Mutating a nanobody against acylphosphatase

An arginine projects from an exposed strand of the target, an acylphosphatase from the Terrabacteria group, at a site otherwise rich in aspartates. Beside that strand lies a helix faced with alanines. The binder is a nanobody of 125 residues. Every structure and outcome here comes from computation, with nothing measured at the bench.

Target: MTRRAVALVSGAVQGVGYRWFARSRAEAAGLAGSATNLADGRVEVVLEGDDAVVAAVLADLDGPGAPGHVTDVQVRDEPPRRGTGFTTA

Starting nanobody: QVQLVESGGGVVQPGRSLRLSCAASGSFLSVDVEGWYRQAPGKQRELVASIVSSRDIKNYADSVKGRFTISRDNSKNTMYLQMNSLKPEDTAVYYCYALLLIGSTGPIPYYRLYWGQGTQVTVSS

Structure prediction before any mutation:
């Protein structure tokens, strides 16, 4: 089942390679999405693909390979957009 | 408001077993993914085992496959890690984690990632 999840990652997460980390995990898992630095200092990570794979990668956002220092991960689901690829901004 | 509390750690001899529990309390609707990490002194945390709840998919680190079993009792909101054939290398603080559905705004579900405070497992003669 296709799932689209939007994670808001808080902490010392900008300027530390976090978006490239998120891209690496998403691409290794075959997920589409994006990672975007937000003006408030958070990183928005969008993941779209198989629901079990999305759930696993969401847990990795505060996992052992995450650069910087994550203090919170909040997630909302959205209707799938069926895009392809992973972008960073 | 949500808390994850680990229990069941302790000191055991090599080859013995322990069962860890992670009880979730507070207001939440369901579990999206949950599991265990461990951290030995001087090492980074490593994933031990996880359950993706939507399809009951379980994952294990290579170092624990065949010895550890992760499970869940939905009636008790408790996750378990059965650790058999324990080795000194399994000595670590074990942390549970969960991505929990905490509410919704209209049709949009919201989740949050929680961690427990850890329970010590020591395997020694």
């Amino acid at each position: 089942m296709t799932r689209r999840a939007v994670a808001l990652v808080s902490g010392a997460v900008q300027g530390v390679g976090y978006r490239w980390f998120a891209r690496s995990r998403a691409e290794a898992a075959g997920l589409a999405g994006s990672a975007t630095n937000l003006a408030d200092g958070r990183v928005e990570v969008v993941l779209e693909g198989d629901d079990a794979v999305v759930a696993a990668v969401l847990a990795d956002l505060d996992g052992p390979g995450a650069p910087g220092h994550v203090t919170d991960v909040q997630v909302r689901d959205e209707p799938p957009r069926r895009g392809t690829g992973f972008t960073t901004a | 408001q949500v808390q994850l509390v680990e229990s069941g750690g302790g000191v055991v001899q090599p080859g013995r077993s322990l069962r860890l529990s992670c009880a979730a309390s507070g207001s939440f609707l369901s579990v999206d993914v949950e599991g265990w990490y461990r951290q030995a002194p001087g090492k980074q945390r490593e994933l031990v085992a996880s359950i993706v709840s939507s399809r009951d998919i379980k994952n294990y680190a290579d170092s624990v496959k065949g010895r550890f079993t992760i499970s869940r009792d939905n009636s008790k909101n408790t996750m378990y890690l059965q650790m058999n054939s324990l080795k000194p290398e399994d000595t670590a603080v074990y942390y549970c984690y969960a991505l929990l559905l905490i509410g919704s705004t209209g049709p949009i579900p919201y989740y949050r990632l929680y961690w427990g405070q850890g329970t010590q497992v020591t395997v020694s003669s």

Numbering is sequential along each chain. At the start, the binder's CDR3 pairs backbone to backbone with the target strand from Val73 to Asp77, while residues from all of its CDR loops meet the target helix from Asp51 to Asp62. All mutations are in the binder, and each trial builds on the best design so far.

Trial 1 is P109K in CDR3, where the proline packs against the target's Asp77 and shares a backbone hydrogen bond with it. Computed against the starting design, the mutation is strongly positive for binding. Lysine keeps the hydrogen bond but not the packing, and the binder's Tyr37 gains contact with the target's Gly63. A positive charge may suit this acidic surface, although no salt bridge appears. P109K is carried forward.

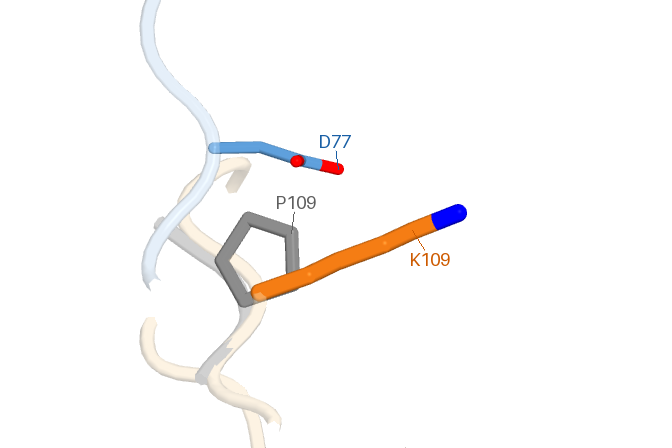
P109K beside the target's Asp77, with the old side chain gray, the new one orange and target residues blue. Dashes in these pictures mark polar contacts in a single prediction; the text counts only contacts that most of the models share.

Trial 2 is I108H+L113V in CDR3. Ile108 rests on the target's Arg76, and Leu113 both packs on the target's Val73 and bonds to its backbone. With this pair, predicted affinity drops sharply. No reliable pose emerges, so neither contacts nor blame can be assigned.

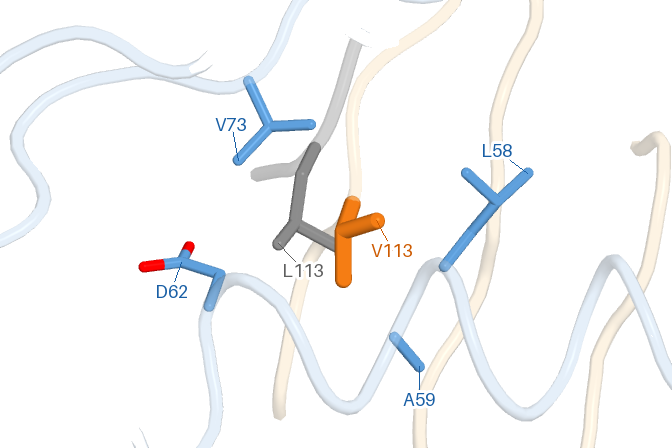
L113V with the target's Leu58, Ala59, Asp62 and Val73.

Trial 3 is S54A in CDR2, where serine only grazes the target's Asp51. In the model, this appears favorable to binding. Alanine settles against the target's Asp51 and Ala52, so a small nonpolar group probably fits the start of the helix better than a hydroxyl does. S54A is kept.

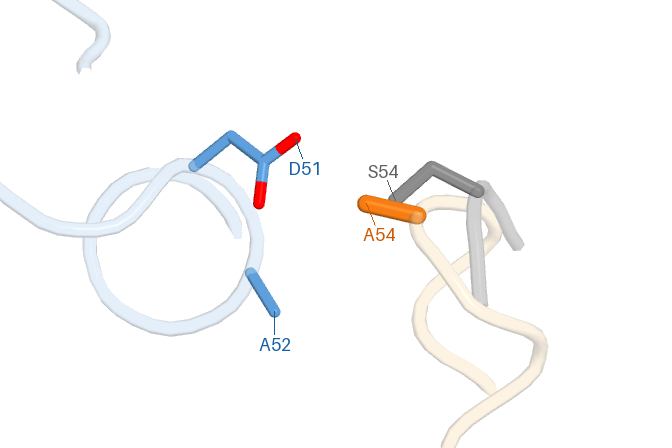
S54A with the target's Asp51 and Ala52.

Trial 4 is I57L+Y111W. Ile57 in CDR2 brushes the target's Ala52. Tyr111 in CDR3 packs on the target's Val75 and Asp77, with hydrogen bonds to the backbone of the former and to the latter. The prediction places the pair below the best design so far. Leucine remains marginal, while tryptophan keeps the hydrogen bonds but stops packing on Asp77. That loss could be the cause, though the mutations are not separated.

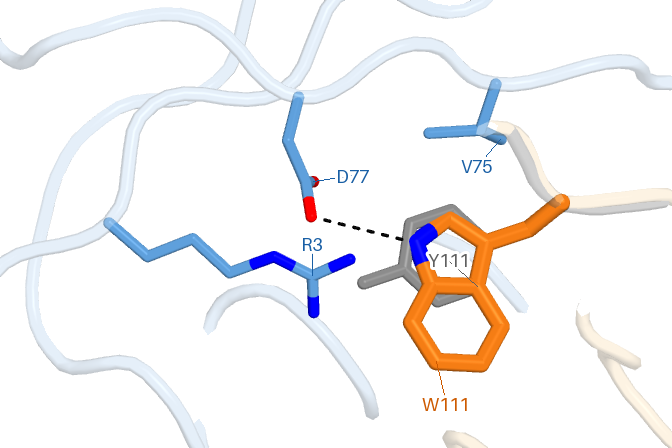
Y111W with the target's Arg3, Val75 and Asp77.

Trial 5 is V52M in CDR2, where valine packs on the target's Ala52. The computed effect on binding is strongly negative. Methionine makes only glancing contact with the target's Asp51 and Ala52. The binder's Ala54 loses its packing, and its Arg55 loses the salt bridge to the target's Asp50. The longer side chain may push CDR2 off the helix.

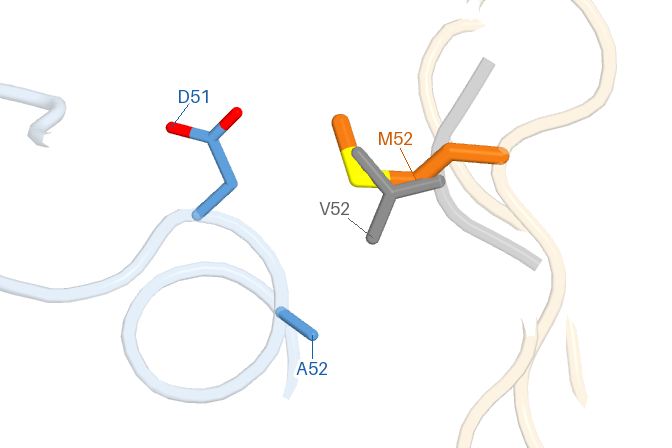
V52M near the target's Asp51 and Ala52, with the old binder laid onto the new pose.

Trial 6, V52H, replaces the same valine against the target's Ala52. Here affinity is expected to fall steeply. Histidine does pack on Ala52, but the binder's Ala54 again loses its hold. Both replacements are larger than valine, which suggests that space is tight.

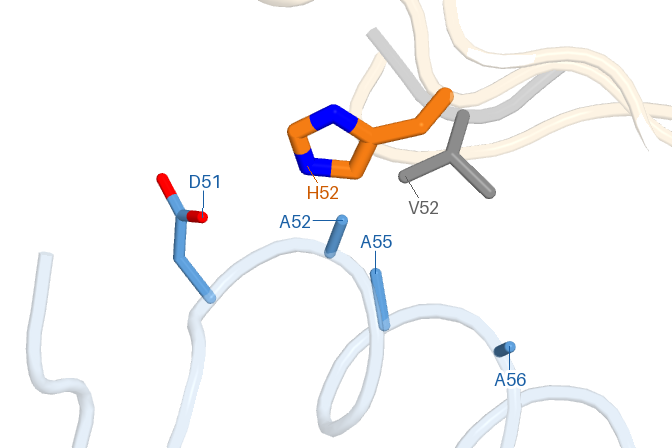
V52H with the target's Asp51, Ala52, Ala55 and Ala56.

Trial 7 is Y110S in CDR3, where the tyrosine lies against the target's Arg76. As modelled, the change seems highly unfavorable to binding. Serine just reaches the target's Val75, and the binder's Ile108 also leaves Arg76. An aromatic ring offers arginine a broad face to lie on, which serine presumably cannot replace.

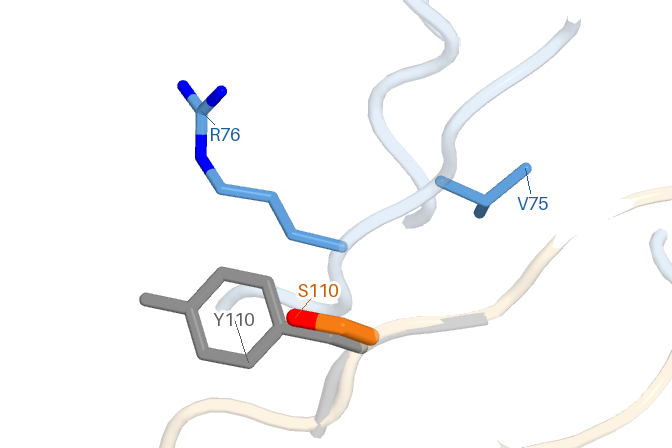
Y110S with the target's Val75 and Arg76.

Trial 8 is G103A, at a CDR3 position with no lasting target contact. The prediction puts it about level with the best design so far, and it is not adopted. Alanine makes no stable contact either. The binder's Ile108 again leaves the target's Arg76, hinting that the cost in trial 7 comes mainly from losing the tyrosine.

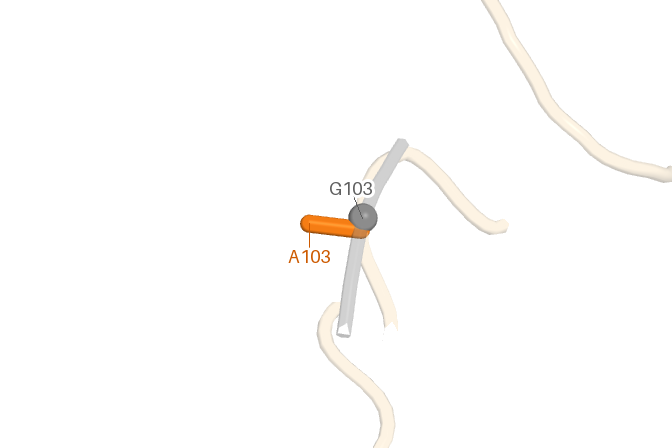
G103A, with no target residue close enough to be drawn.

Trial 9 is L99T in CDR3, where leucine packs on Leu58 of the target helix. The computed result is strongly negative for binding. The model finds no dependable pose. Threonine is shorter and more polar, and plausibly cannot sustain this hydrophobic contact.

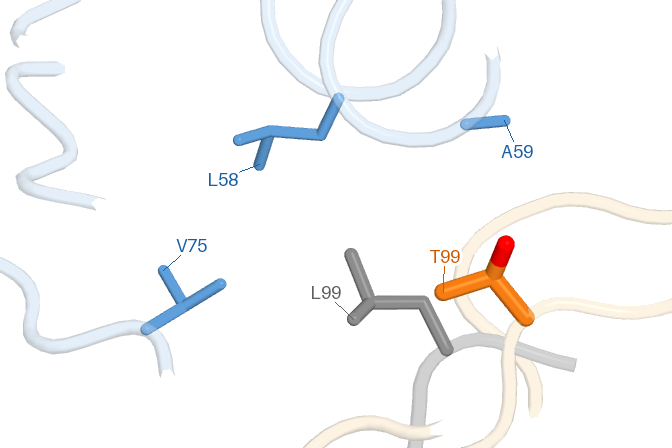
L99T with the target's Leu58, Ala59 and Val75.

Trial 10 is Y97W+R112H in CDR3. Tyr97 packs on the target's Ala59, while Arg112 forms a salt bridge with the target's Asp72 and lies along its Gln74. With both mutations, affinity is predicted to decrease greatly. The packing survives, and the binder's Val52 and Leu99 even gain contact with the target's Ala56 and Val75, respectively. Histidine, however, offers Asp72 only a hydrogen bond. The lost charge pair is a likely contributor, but the tryptophan may also matter.

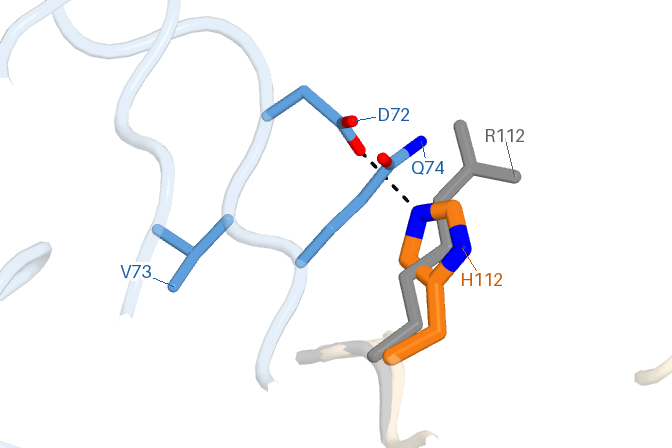
R112H with the target's Asp72, Val73 and Gln74.

Trial 11 is R112Y, which alters only the arginine paired with the target's Asp72. The model finds this unfavorable to binding. Tyrosine hydrogen-bonds to Asp72 and packs on it and on the target's Gln74. These neutral contacts apparently do not make up for the salt bridge.

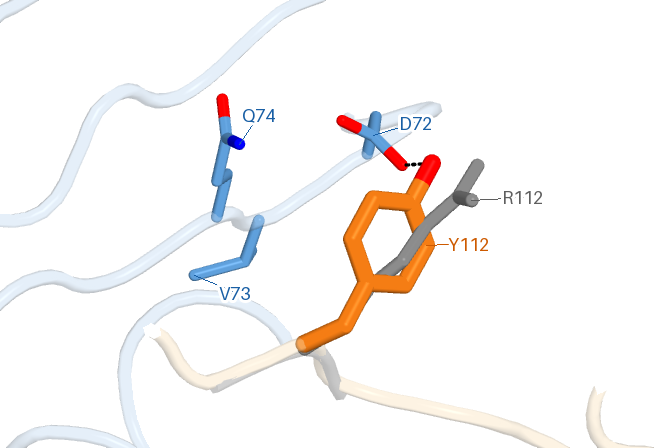
R112Y with the target's Asp72, Val73 and Gln74.

Trial 12 is L113V alone, shortening the leucine that holds the target's Val73. Its predicted binding falls far below that of the best design so far. Valine loses the packing and backbone bond with Val73 and meets the target's Asp62 instead, while the binder's Tyr97 leaves the target's Ala59. Leucine's reach may keep the strands aligned, and this mutation could suffice to explain trial 2.

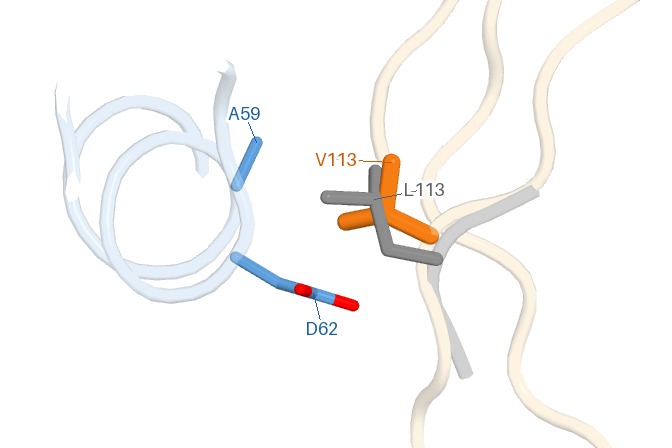
L113V near the target's Ala59 and Asp62, with the old binder laid onto the new pose.

Trial 13 is K109Y+R112W in CDR3. Lys109 has a backbone bond to the target's Asp77, and Arg112 pairs with the target's Asp72. The combination is computed to be strongly negative for binding. Tyrosine keeps the backbone bond, while tryptophan retains only packing on the target's Gln74. Removing positive charge near aspartates probably hurts, though each mutation's share is unknown.

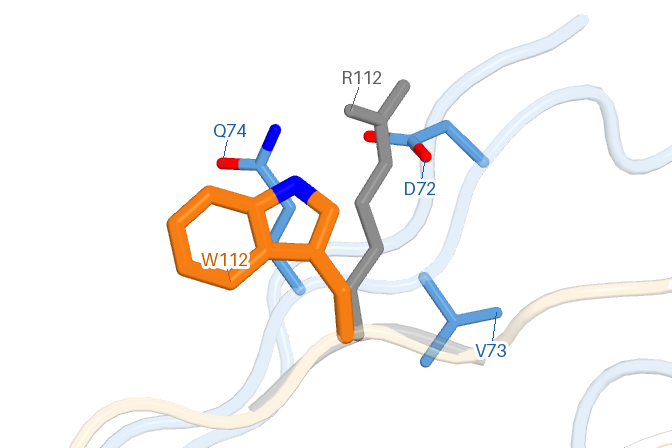
R112W with the target's Asp72, Val73 and Gln74.

Trial 14 is Y111H, replacing the CDR3 tyrosine that spans the target's Val75 and Asp77. Affinity is expected to decrease. Histidine keeps only the backbone bond to Val75. Like tryptophan in trial 4, it fails to pack on Asp77, suggesting that tyrosine's shape suits this stretch of strand.

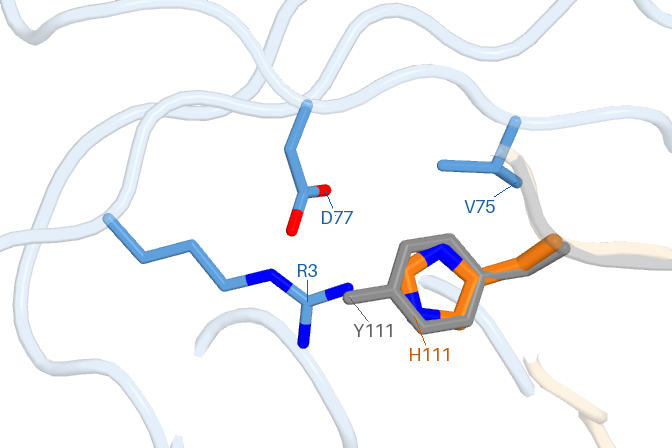
Y111H with the target's Arg3, Val75 and Asp77.

Trial 15 is L113Y, again at the leucine against the target's Val73. In the model, it looks very unfavorable to binding. Tyrosine packs on the target's Ala59 and Val73 and hydrogen-bonds to the backbone of its Leu58 and Ala59. Yet the backbone bond to Val73 is gone, and the binder's Trp115 stops packing on the target's Asp62. Both a smaller and a larger residue thus appear to disturb strand pairing.

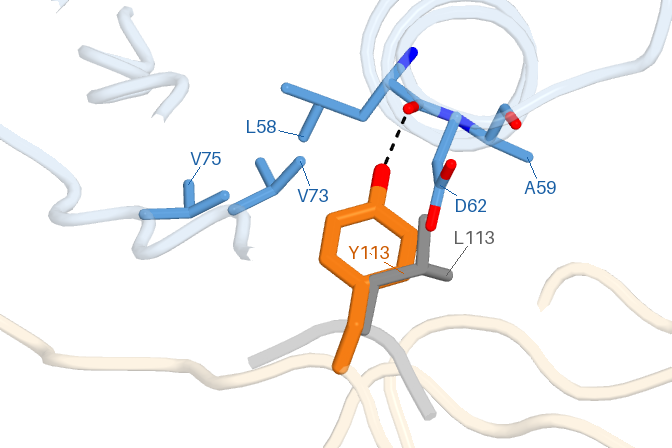
L113Y with the target's Leu58, Ala59, Asp62, Val73 and Val75.

Trial 16 is R55N in CDR2, where arginine forms salt bridges with the target's Asp50 and Asp51. The prediction ranks it far below the best design so far. No convincing pose is found. Short, neutral asparagine probably cannot anchor the loop to this acidic patch.

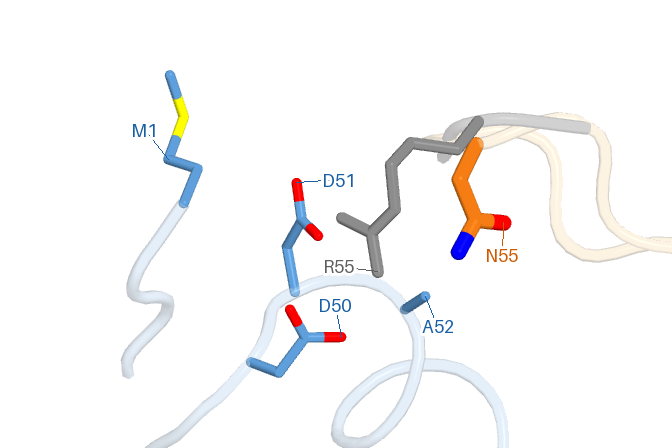
R55N near the target's Met1, Asp50, Asp51 and Ala52, with the variant laid onto the earlier design's pose.

Trial 17 is V33I+P107G. Val33 in CDR1 packs on the target's Ala55, while Pro107 in CDR3 has no persistent target contact. The computed outcome is positive for binding. Isoleucine extends across the target's Ala55, Ala56 and Ala59, and glycine stays uninvolved. Fuller coverage of the helix is a plausible reason, but a more flexible CDR3 could also contribute. Both mutations are kept.

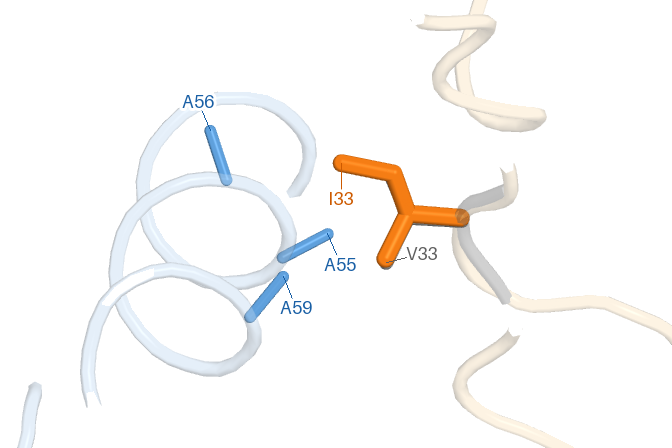
V33I with the target's Ala55, Ala56 and Ala59.

Trial 18 is R55S, returning to the arginine that bridges the target's Asp50 and Asp51. With it, predicted affinity declines sharply. Serine merely skims the target's Ala52. The binder's Ile33 loses the target's Ala59, although its Tyr37 gains the target's Gly63. As with asparagine, the missing charge and reach are the likely cause.

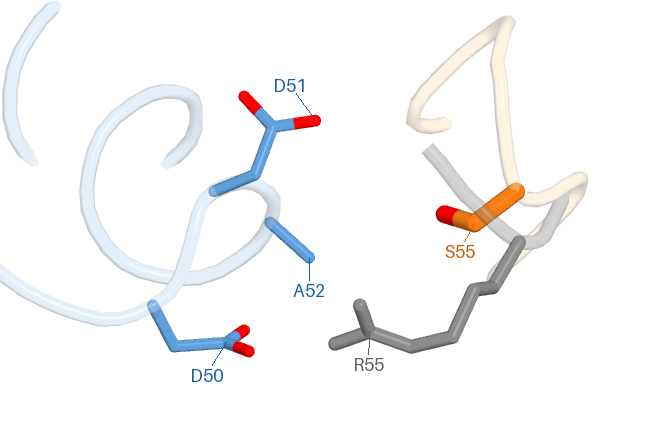
R55S with the target's Asp50, Asp51 and Ala52.

The best design overall is that of trial 17, carrying V33I+S54A+P107G+P109K. It is predicted to bind far better than the start, with a confidently modelled interface.

Final nanobody: QVQLVESGGGVVQPGRSLRLSCAASGSFLSVDIEGWYRQAPGKQRELVASIVSARDIKNYADSVKGRFTISRDNSKNTMYLQMNSLKPEDTAVYYCYALLLIGSTGGIKYYRLYWGQGTQVTVSS

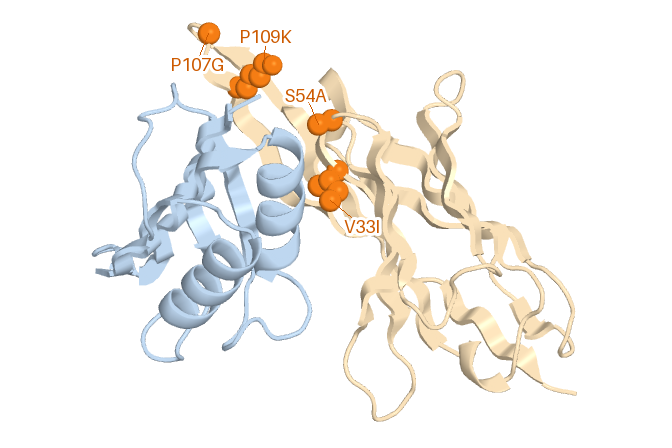
The final complex, with the target pale blue, the binder pale orange and side chains that differ from the start as orange spheres.

The predictions favor a binder that pairs CDR3 with the target's exposed strand and meets its aspartates with positive charge. On the binder, that means arginine at 55 for the target's Asp50 and Asp51, arginine at 112 for its Asp72, and lysine rather than proline at 109 near its Asp77. Along the strand, they favor the binder's Tyr110 against the target's Arg76, Tyr111 across Val75 and Asp77, and Leu113 on Val73. The binder's Asp32 also pairs with the target's Arg3, though no trial tests it.

Against the target helix, the predictions favor closely fitted nonpolar side chains on the binder: Val52, Ala54, Leu99 and probably Ile33. They disfavor neutral replacements for the arginines, extra bulk at 52, small polar residues at 99 or 110, histidine at 111, and resizing Leu113. New contacts do not appear to compensate for a lost salt bridge or broken strand pairing.